User: Here are a target, an SseB-like type III secretion system protein from Pseudonocardiaceae, and a 78-residue minibinder.

Target: MVVLIDPEWSPAREGDAPPPEAVLGGWRASADGDRFEPSPRYRPTRPDSPTDPADAVLRLVVRGDADGDRLLAVLDDVYLGVAVDEAGAAVIAPSPDEVPSMLVVTAPAHRVRVAAPSWLEMVTLRDLAGVLPDDGVDVLVNPGAPYSMRVLASAIKEFVARPEGAAVDGADVK

Starting binder: GIRIVPYGGLVALIFDPEELLEALKEEYERIKEEGEEEEEEELEEIEYMLELILRFGRLSRRLREEVEEALREVRRRR

A model of the two together, with the target as the first chain:
Amino acid sequence: MVVLIDPEWSPAREGDAPPPEAVLGGWRASADGDRFEPSPRYRPTRPDSPTDPADAVLRLVVRGDADGDRLLAVLDDVYLGVAVDEAGAAVIAPSPDEVPSMLVVTAPAHRVRVAAPSWLEMVTLRDLAGVLPDDGVDVLVNPGAPYSMRVLASAIKEFVARPEGAAVDGADVK
Amino acid sequence: GIRIVPYGGLVALIFDPEELLEALKEEYERIKEEGEEEEEEELEEIEYMLELILRFGRLSRRLREEVEEALREVRRRR
Repeated sequence: MVVLIDPEWSPAREGDAPPPEAVLGGWRASADGDRFEPSPRYRPTRPDSPTDPADAVLRLVVRGDADGDRLLAVLDDVYLGVAVDEAGAAVIAPSPDEVPSMLVVTAPAHRVRVAAPSWLEMVTLRDLAGVLPDDGVDVLVNPGAPYSMRVLASAIKEFVARPEGAAVDGADVK
Repeated sequence: GIRIVPYGGLVALIFDPEELLEALKEEYERIKEEGEEEEEEELEEIEYMLELILRFGRLSRRLREEVEEALREVRRRR
């Protein structure tokens, strides 16, 4: 089993178990493969602590320490929130580089930076691939956060179209 | 044993569920025999770790039942 821990936690004694507040969550088996399940008891030690595994990998990608395939692999493991309007349609807004984009968060903590009346929850990367047009609308991940990125709709669609054997490395690169 | 792996500004802990269960059972028996001052806090930690095994472990039916029984035992003593 694999569990994510906030690195700001340190054991008071050698061999001490992490407290519940330091545990971000872990991966749970599902019918569609492994899925990250957040711990409701997690309390970030700092405002800029990573919120989830996708936020953590996004930081690596922005720094040039991981590639887009690793980001897509971890996004495929995480339930996403999608900003929707009062009619329940996805909110489309320009990215910082002026591309029309769906507004997507990797954890509820990132919603505070997005002006939206409501959120569609429990959205998978595969759900996004199914609703994104082939061109004209991308995905802006964690809008306004310190680590944010526009992800190409074509990259999402290509990733989810791969045979599952080809994507195994993303789950094991932990 | 536990494996510790860096994860993009986080740390990933990798456990074998069966080995962890054995370790938690041994710790529980030690607590029962010694009756330490901080017994309640130690039992809370064991209970939490057993809950993590149930949530995130890939468990056979038999191993799941063993973890559930251990969890019931710890909860009774609390």

How does the binder sit on the target?

Reply: Its second strand pairs with the target's N-terminal strand: binder V11, L13 and F15 form backbone hydrogen bonds with target I5, V3 and M1. Binder Y7 and L10 cover a largely nonpolar patch that includes target L4, L24, W27 and A56. From the binder's second helix, Y48 meets target P20 and V23, while F56 lies across target G25 to R28. Binder R55 and R58 form salt bridges with target E37 and D34.

All structures and binding effects discussed here are computed, not measured. Each mutant is compared with its parent, the best design up to that point.

User: What does L13F do?

Reply: It is predicted to impair binding severely. Binder L13 rests against target I5 and P18. Phenylalanine keeps those contacts and the backbone bond to target V3, and also reaches target W9, but binder V11 loses target P7 and binder Y7 loses target A56 and V57. The ring may be too bulky to fit without shifting its neighbours.

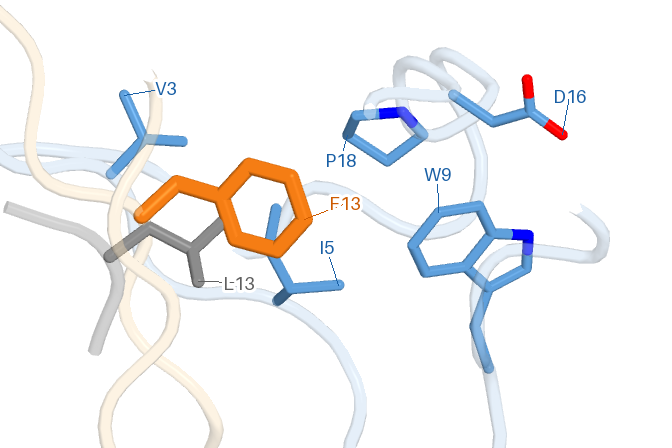
L13F beside target V3, I5, W9 and P18, with the old side chain in gray, the new one in orange and target residues in blue. Dashes in these pictures mark polar contacts in a single prediction; the text goes by what most predictions agree on, which may be fewer bonds.

User: And V11M, on the same strand?

Reply: The modelled interface deteriorates sharply. The backbone bond to target I5 survives, but methionine gives up valine's contact with target P7, and other contacts rearrange. Valine's branched side chain favors a strand conformation, so a long, flexible substitute may support the pairing less well.

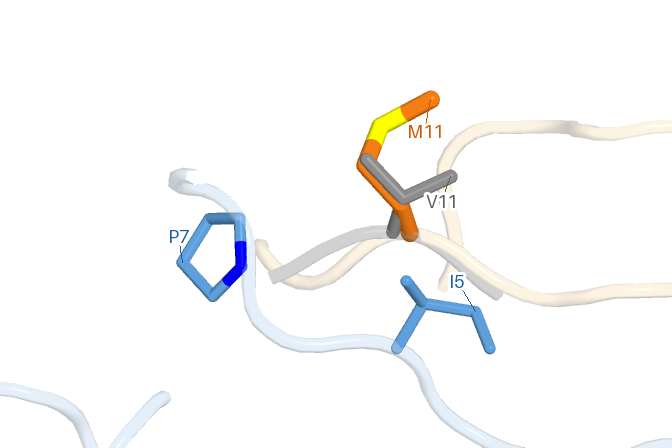
V11M with target I5 and P7.

User: What about G9P together with Y48F?

Reply: The pair is predicted to diminish binding. Binder G9, in a loop, only grazes the target, whereas proline settles against target A56, which binder Y7 and L10 no longer touch. F48 keeps tyrosine's contacts with target P20 and V23 and adds P19. These contacts offer no clear explanation, and this mutant cannot separate the two replacements.

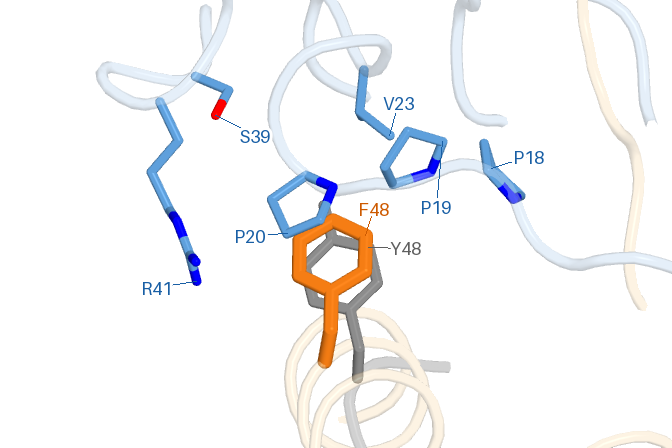
Y48F near target P19, P20, V23 and R41.

User: How does Y7T with R55Y fare?

Reply: It is predicted to destabilize the complex greatly, and no reliable binding arrangement emerges. In the parent, binder Y7 spreads over target L4, W27, P53, A56 and V57, and binder R55 pairs with target E37. Threonine is much smaller than tyrosine, and tyrosine lacks arginine's charge, so either loss could contribute.

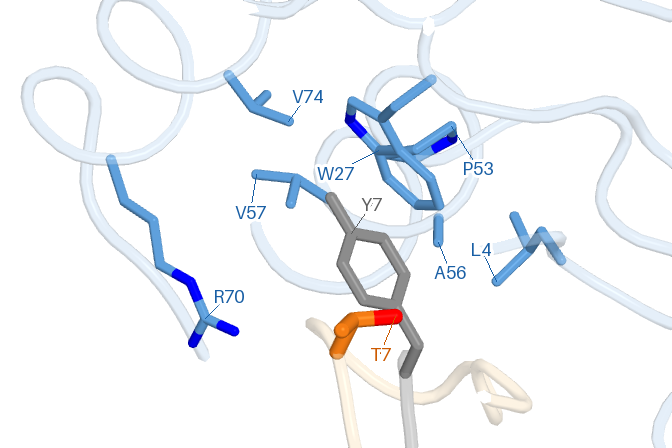
Y7T with target L4, W27, P53, A56 and V57.

User: What happens with I2P?

Reply: This replacement is predicted to improve binding, and the mutant becomes the parent. Neither isoleucine nor proline makes a lasting target contact from this loop near the binder's N-terminus, but binder L52 and F56 now touch target M1. The effect is presumably indirect, perhaps through a stiffer backbone.

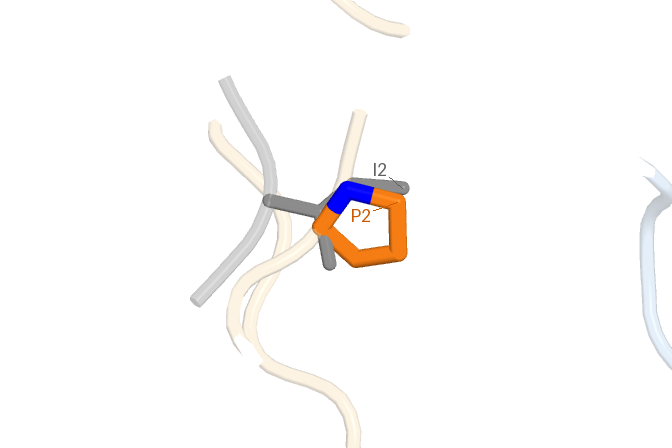
I2P, with no target residue near enough to be drawn.

User: Does position 13 accept something smaller, as in L13A?

Reply: L13A is predicted to be harmful. Alanine retains the backbone bond to target V3 and still touches I5, but falls short of P18. Since phenylalanine also fares poorly, the site seems to suit a medium-sized aliphatic side chain that spans target I5 and P18 without crowding them.

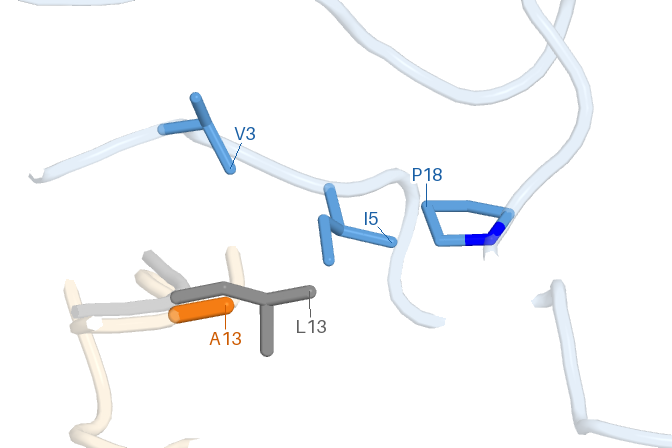
L13A alongside target V3, I5 and P18.

User: What is the effect of R55L?

Reply: It is predicted to destabilize the complex. Leucine cannot form the salt bridge with target E37 and hardly reaches that residue. It does remove a positive charge from beside target R28, but the attraction to E37 apparently outweighs that repulsion.

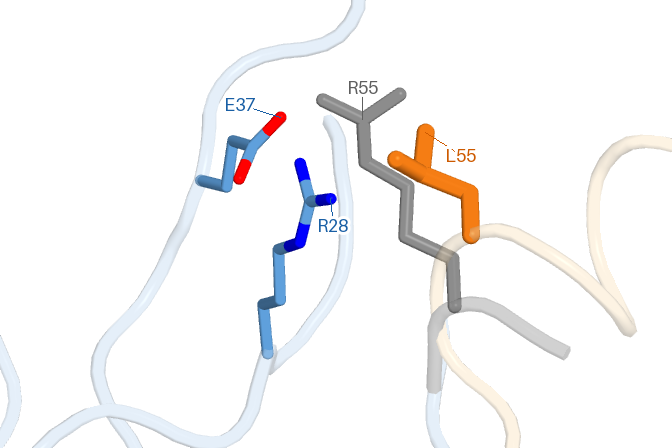
R55L next to target R28 and E37.

User: And V5A combined with M49L?

Reply: The modelled interface deteriorates. On the binder's first strand, V5 touches target V173 in the parent, and alanine has no stable contact. On the second helix, L49 meets target A17 just as methionine does. Binder L10 also loses target L24 while gaining P7. Reduced nonpolar packing is a plausible cause, though neither replacement can be singled out.

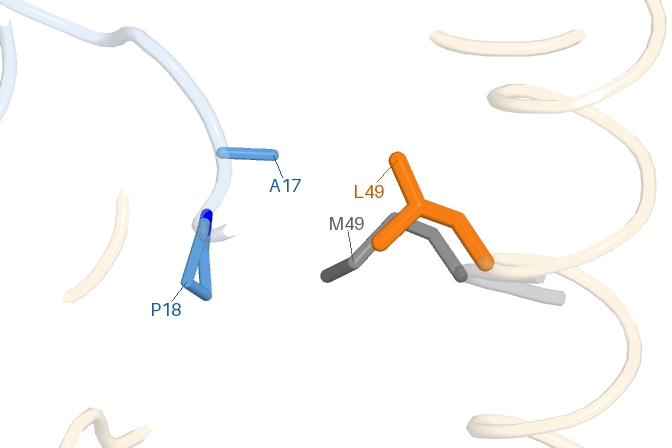
M49L with target A17 and P18.

User: Can methionine stand in for tyrosine, in Y7M?

Reply: Y7M is predicted to diminish binding. The parent's tyrosine contacts target L4, W27, P53, A56, V57 and V173, while methionine only brushes L4 and W27. Being hydrophobic seems insufficient here: a broad, rigid ring probably covers this surface better than a narrow chain.

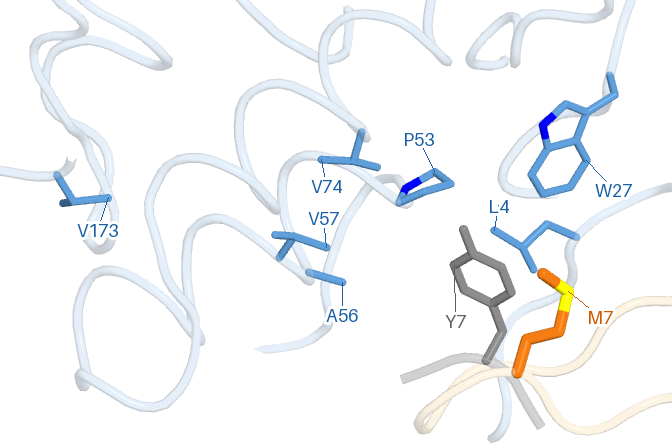
Y7M facing target L4, W27, P53, A56 and V57.

User: What does G9P do without Y48F?

Reply: It is predicted to boost binding, so it joins I2P in the parent. Where glycine skims target P7 and P50, proline lies against target A56, and it may also steady the binder loop leading into the paired strand. Binder Y7 loses target A56 and V57 here too, so that loss need not be damaging. The result casts suspicion on Y48F in the earlier pair, although that mutant also lacked I2P.

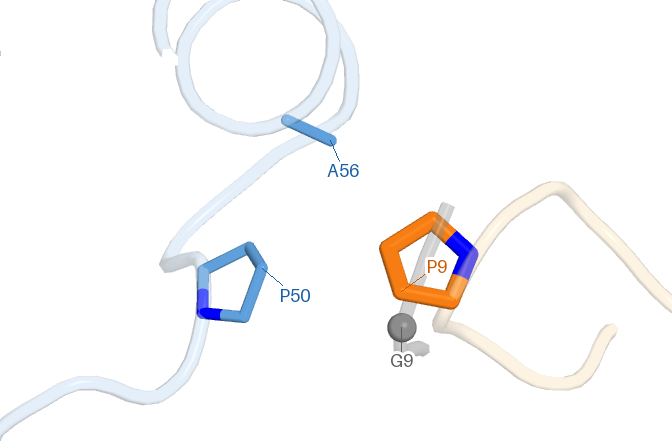
G9P near target P50 and A56.

User: How does V11M behave in this parent?

Reply: It is predicted to impair binding. This time methionine keeps target P7 and adds packing against I5, while binder L52 and F56 lose target M1. The P7 contact therefore cannot be the whole story. Valine's fit to a strand remains an explanation consistent with both mutants.

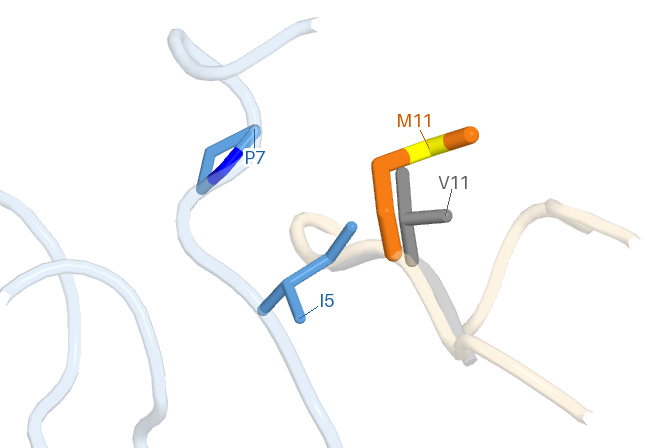
V11M in the parent carrying P2 and P9, with target I5 and P7.

User: What about F15T, further along that strand?

Reply: A less stable complex is predicted. Like phenylalanine, threonine touches target M1 and hydrogen-bonds to it through the backbone, but binder L13 loses target P18. The large ring may bury the methionine better, or help hold the binder's strand in place.

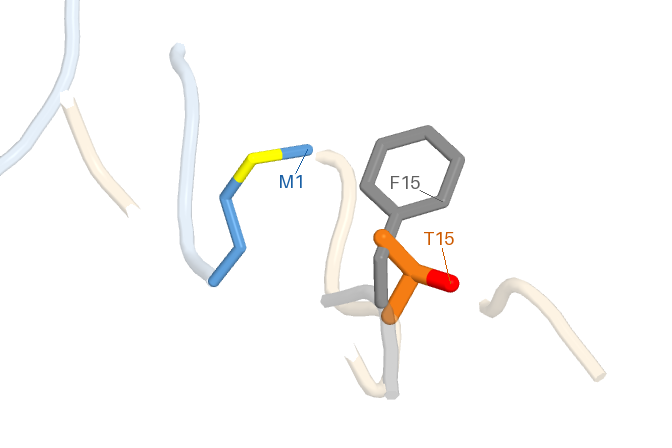
F15T against target M1.

User: What comes of L10F with P17D?

Reply: The modelled interface improves, and both replacements are carried forward. Binder L10 touches target L24 and P50, and phenylalanine extends this to L4, D52 and A56. In the binder's first helix, P17 scarcely meets target M1, whereas aspartate rests against it and hydrogen-bonds to its backbone. Broader packing or the new polar bond could account for the gain.

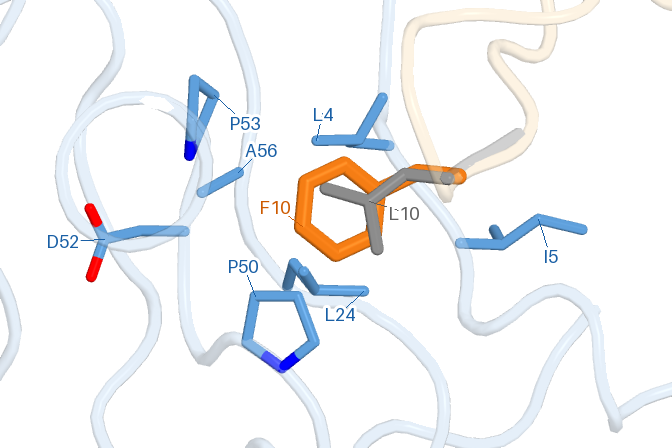
L10F among target L4, L24, P50, D52 and A56.

User: What if that phenylalanine becomes isoleucine, F10I?

Reply: That is predicted to be harmful. Isoleucine keeps target L4, L24, P50 and A56 and exchanges D52 for P7, which binder V11 loses. Binder Y7 even gains contacts, including a hydrogen bond to the backbone of target K174. The contacts leave the decline unexplained, though branching so near the backbone may fit this site poorly.

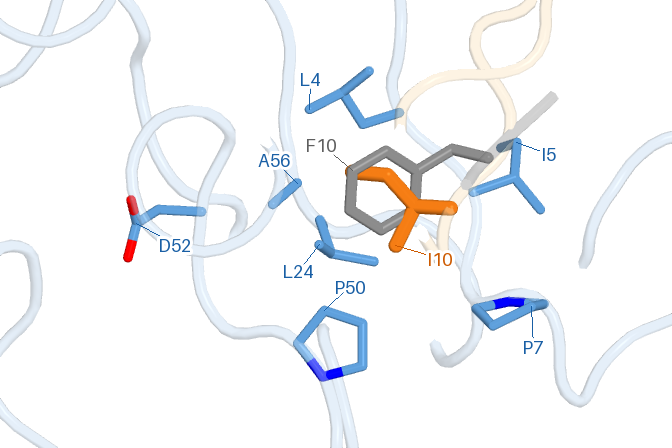
F10I with target L4, P7, L24, P50, D52 and A56.

User: How about the lysine pair Y7K and P9K?

Reply: Together they are predicted to diminish binding. Binder K7 still reaches target L4 and W27 but loses P53. Binder K9 gives up proline's contact with target A56 and puts a positive charge near target R63. Poorer packing and repulsion may both play a part, and their shares are unknown.

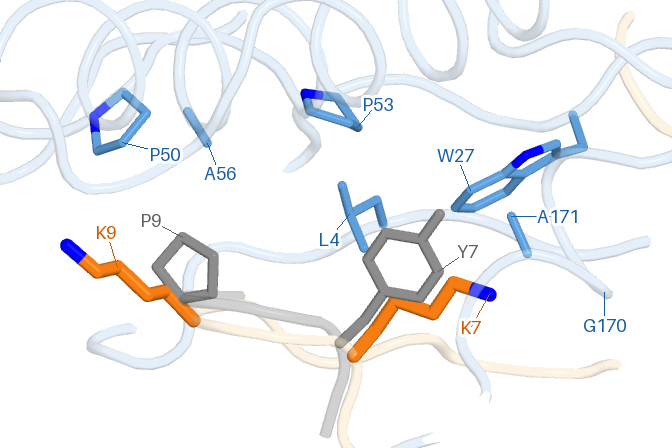
Y7K and P9K near target L4, W27, P53 and A56.

User: And returning to leucine with F10L?

Reply: It is predicted to be harmless, with binding about the same, and the parent keeps F10. Leucine holds on to target L4, L24, P50 and A56, losing D52 but adding I5 and D6. An aromatic ring thus seems optional. Because this mutant undoes L10F while retaining D17, it also suggests that P17D supplies most of that pair's gain.

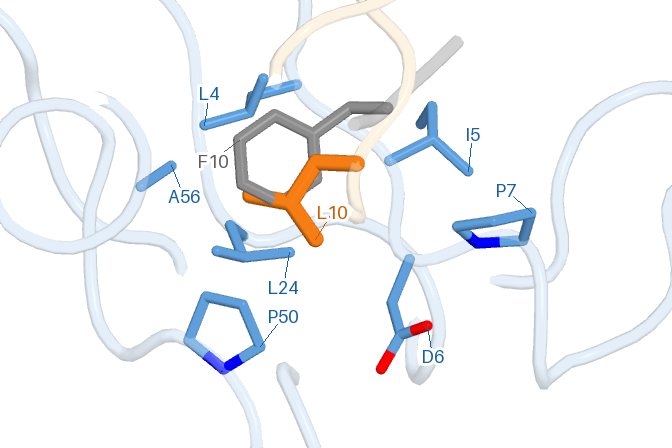
F10L surrounded by target L4, I5, D6, L24, P50 and A56.

User: What does L52A do in the second helix?

Reply: It is predicted to impair binding. Alanine still touches target M1, but binder D17 no longer packs against that residue. New contacts, including a salt bridge from binder E44 to target R41, do not make up the difference. Leucine's bulk probably helps enclose the target's methionine.

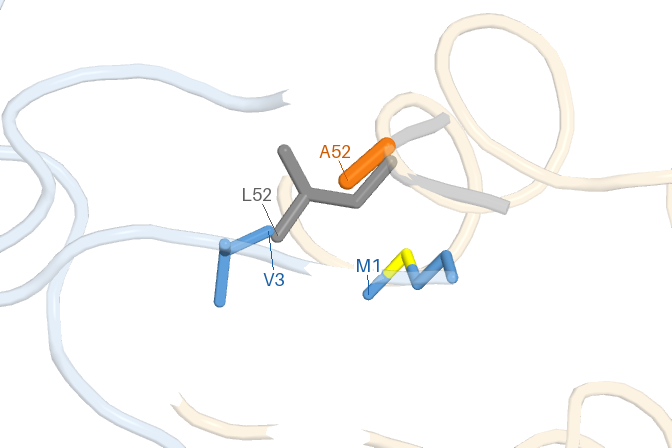
L52A beside target M1 and V3.

User: And P9V together with Y48F?

Reply: They are predicted to destabilize the complex drastically, leaving no trustworthy pose from which to read contacts. In the parent, binder P9 touches target A56, and binder Y48 touches target P20 and V23. Valine removes proline's backbone constraint, and phenylalanine removes tyrosine's hydroxyl. Both mutants containing Y48F fare poorly, but it never appears alone, so its role is unproven.

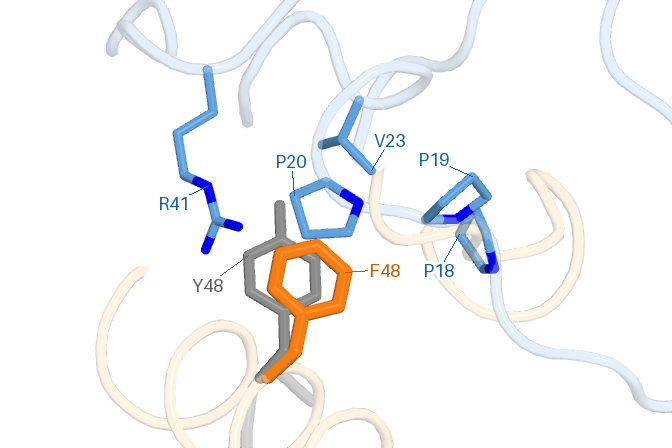
Y48F, with the mutant laid onto the parent's pose, near target P19, P20, V23 and R41.

User: Which design is best overall?

Reply: The one carrying I2P, G9P, L10F and P17D. It is predicted to bind far better than the starting design, and its interface is modelled with confidence.

Final binder: GPRIVPYGPFVALIFDDEELLEALKEEYERIKEEGEEEEEEELEEIEYMLELILRFGRLSRRLREEVEEALREVRRRR

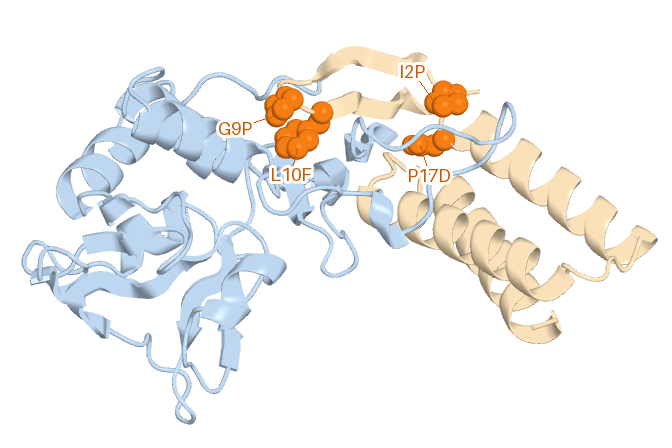
The whole final complex, with the target in pale blue, the binder in pale orange and side chains that differ from the start as orange spheres.

User: What does this target want from a binder?

Reply: The predictions favor a strand paired with target M1, V3 and I5, carrying a compact valine at binder position 11, a medium-sized leucine at 13 and a large phenylalanine at 15. Around target M1, they favor leucine at binder position 52 and an aspartate at 17 that can hydrogen-bond to the backbone.

The patch around target L4, L24, W27 and A56 is best served by tyrosine at binder position 7, proline at 9 and either phenylalanine or leucine at 10. Proline at binder position 2 appears to help indirectly. Along the second helix, the models favor keeping binder R55 opposite target E37, and retaining Y48 is the cautious choice. Binder F56 and R58 keep their contacts from start to finish, but no mutant tests them.

The predictions argue against enlarging or shrinking binder L13, methionine at 7 or 11, isoleucine at 10, lysines at 7 and 9 together, small side chains at 15 or 52, and removing the charge at 55. Extra contacts alone do not bring better predicted binding when a side chain's shape is ill suited to its site.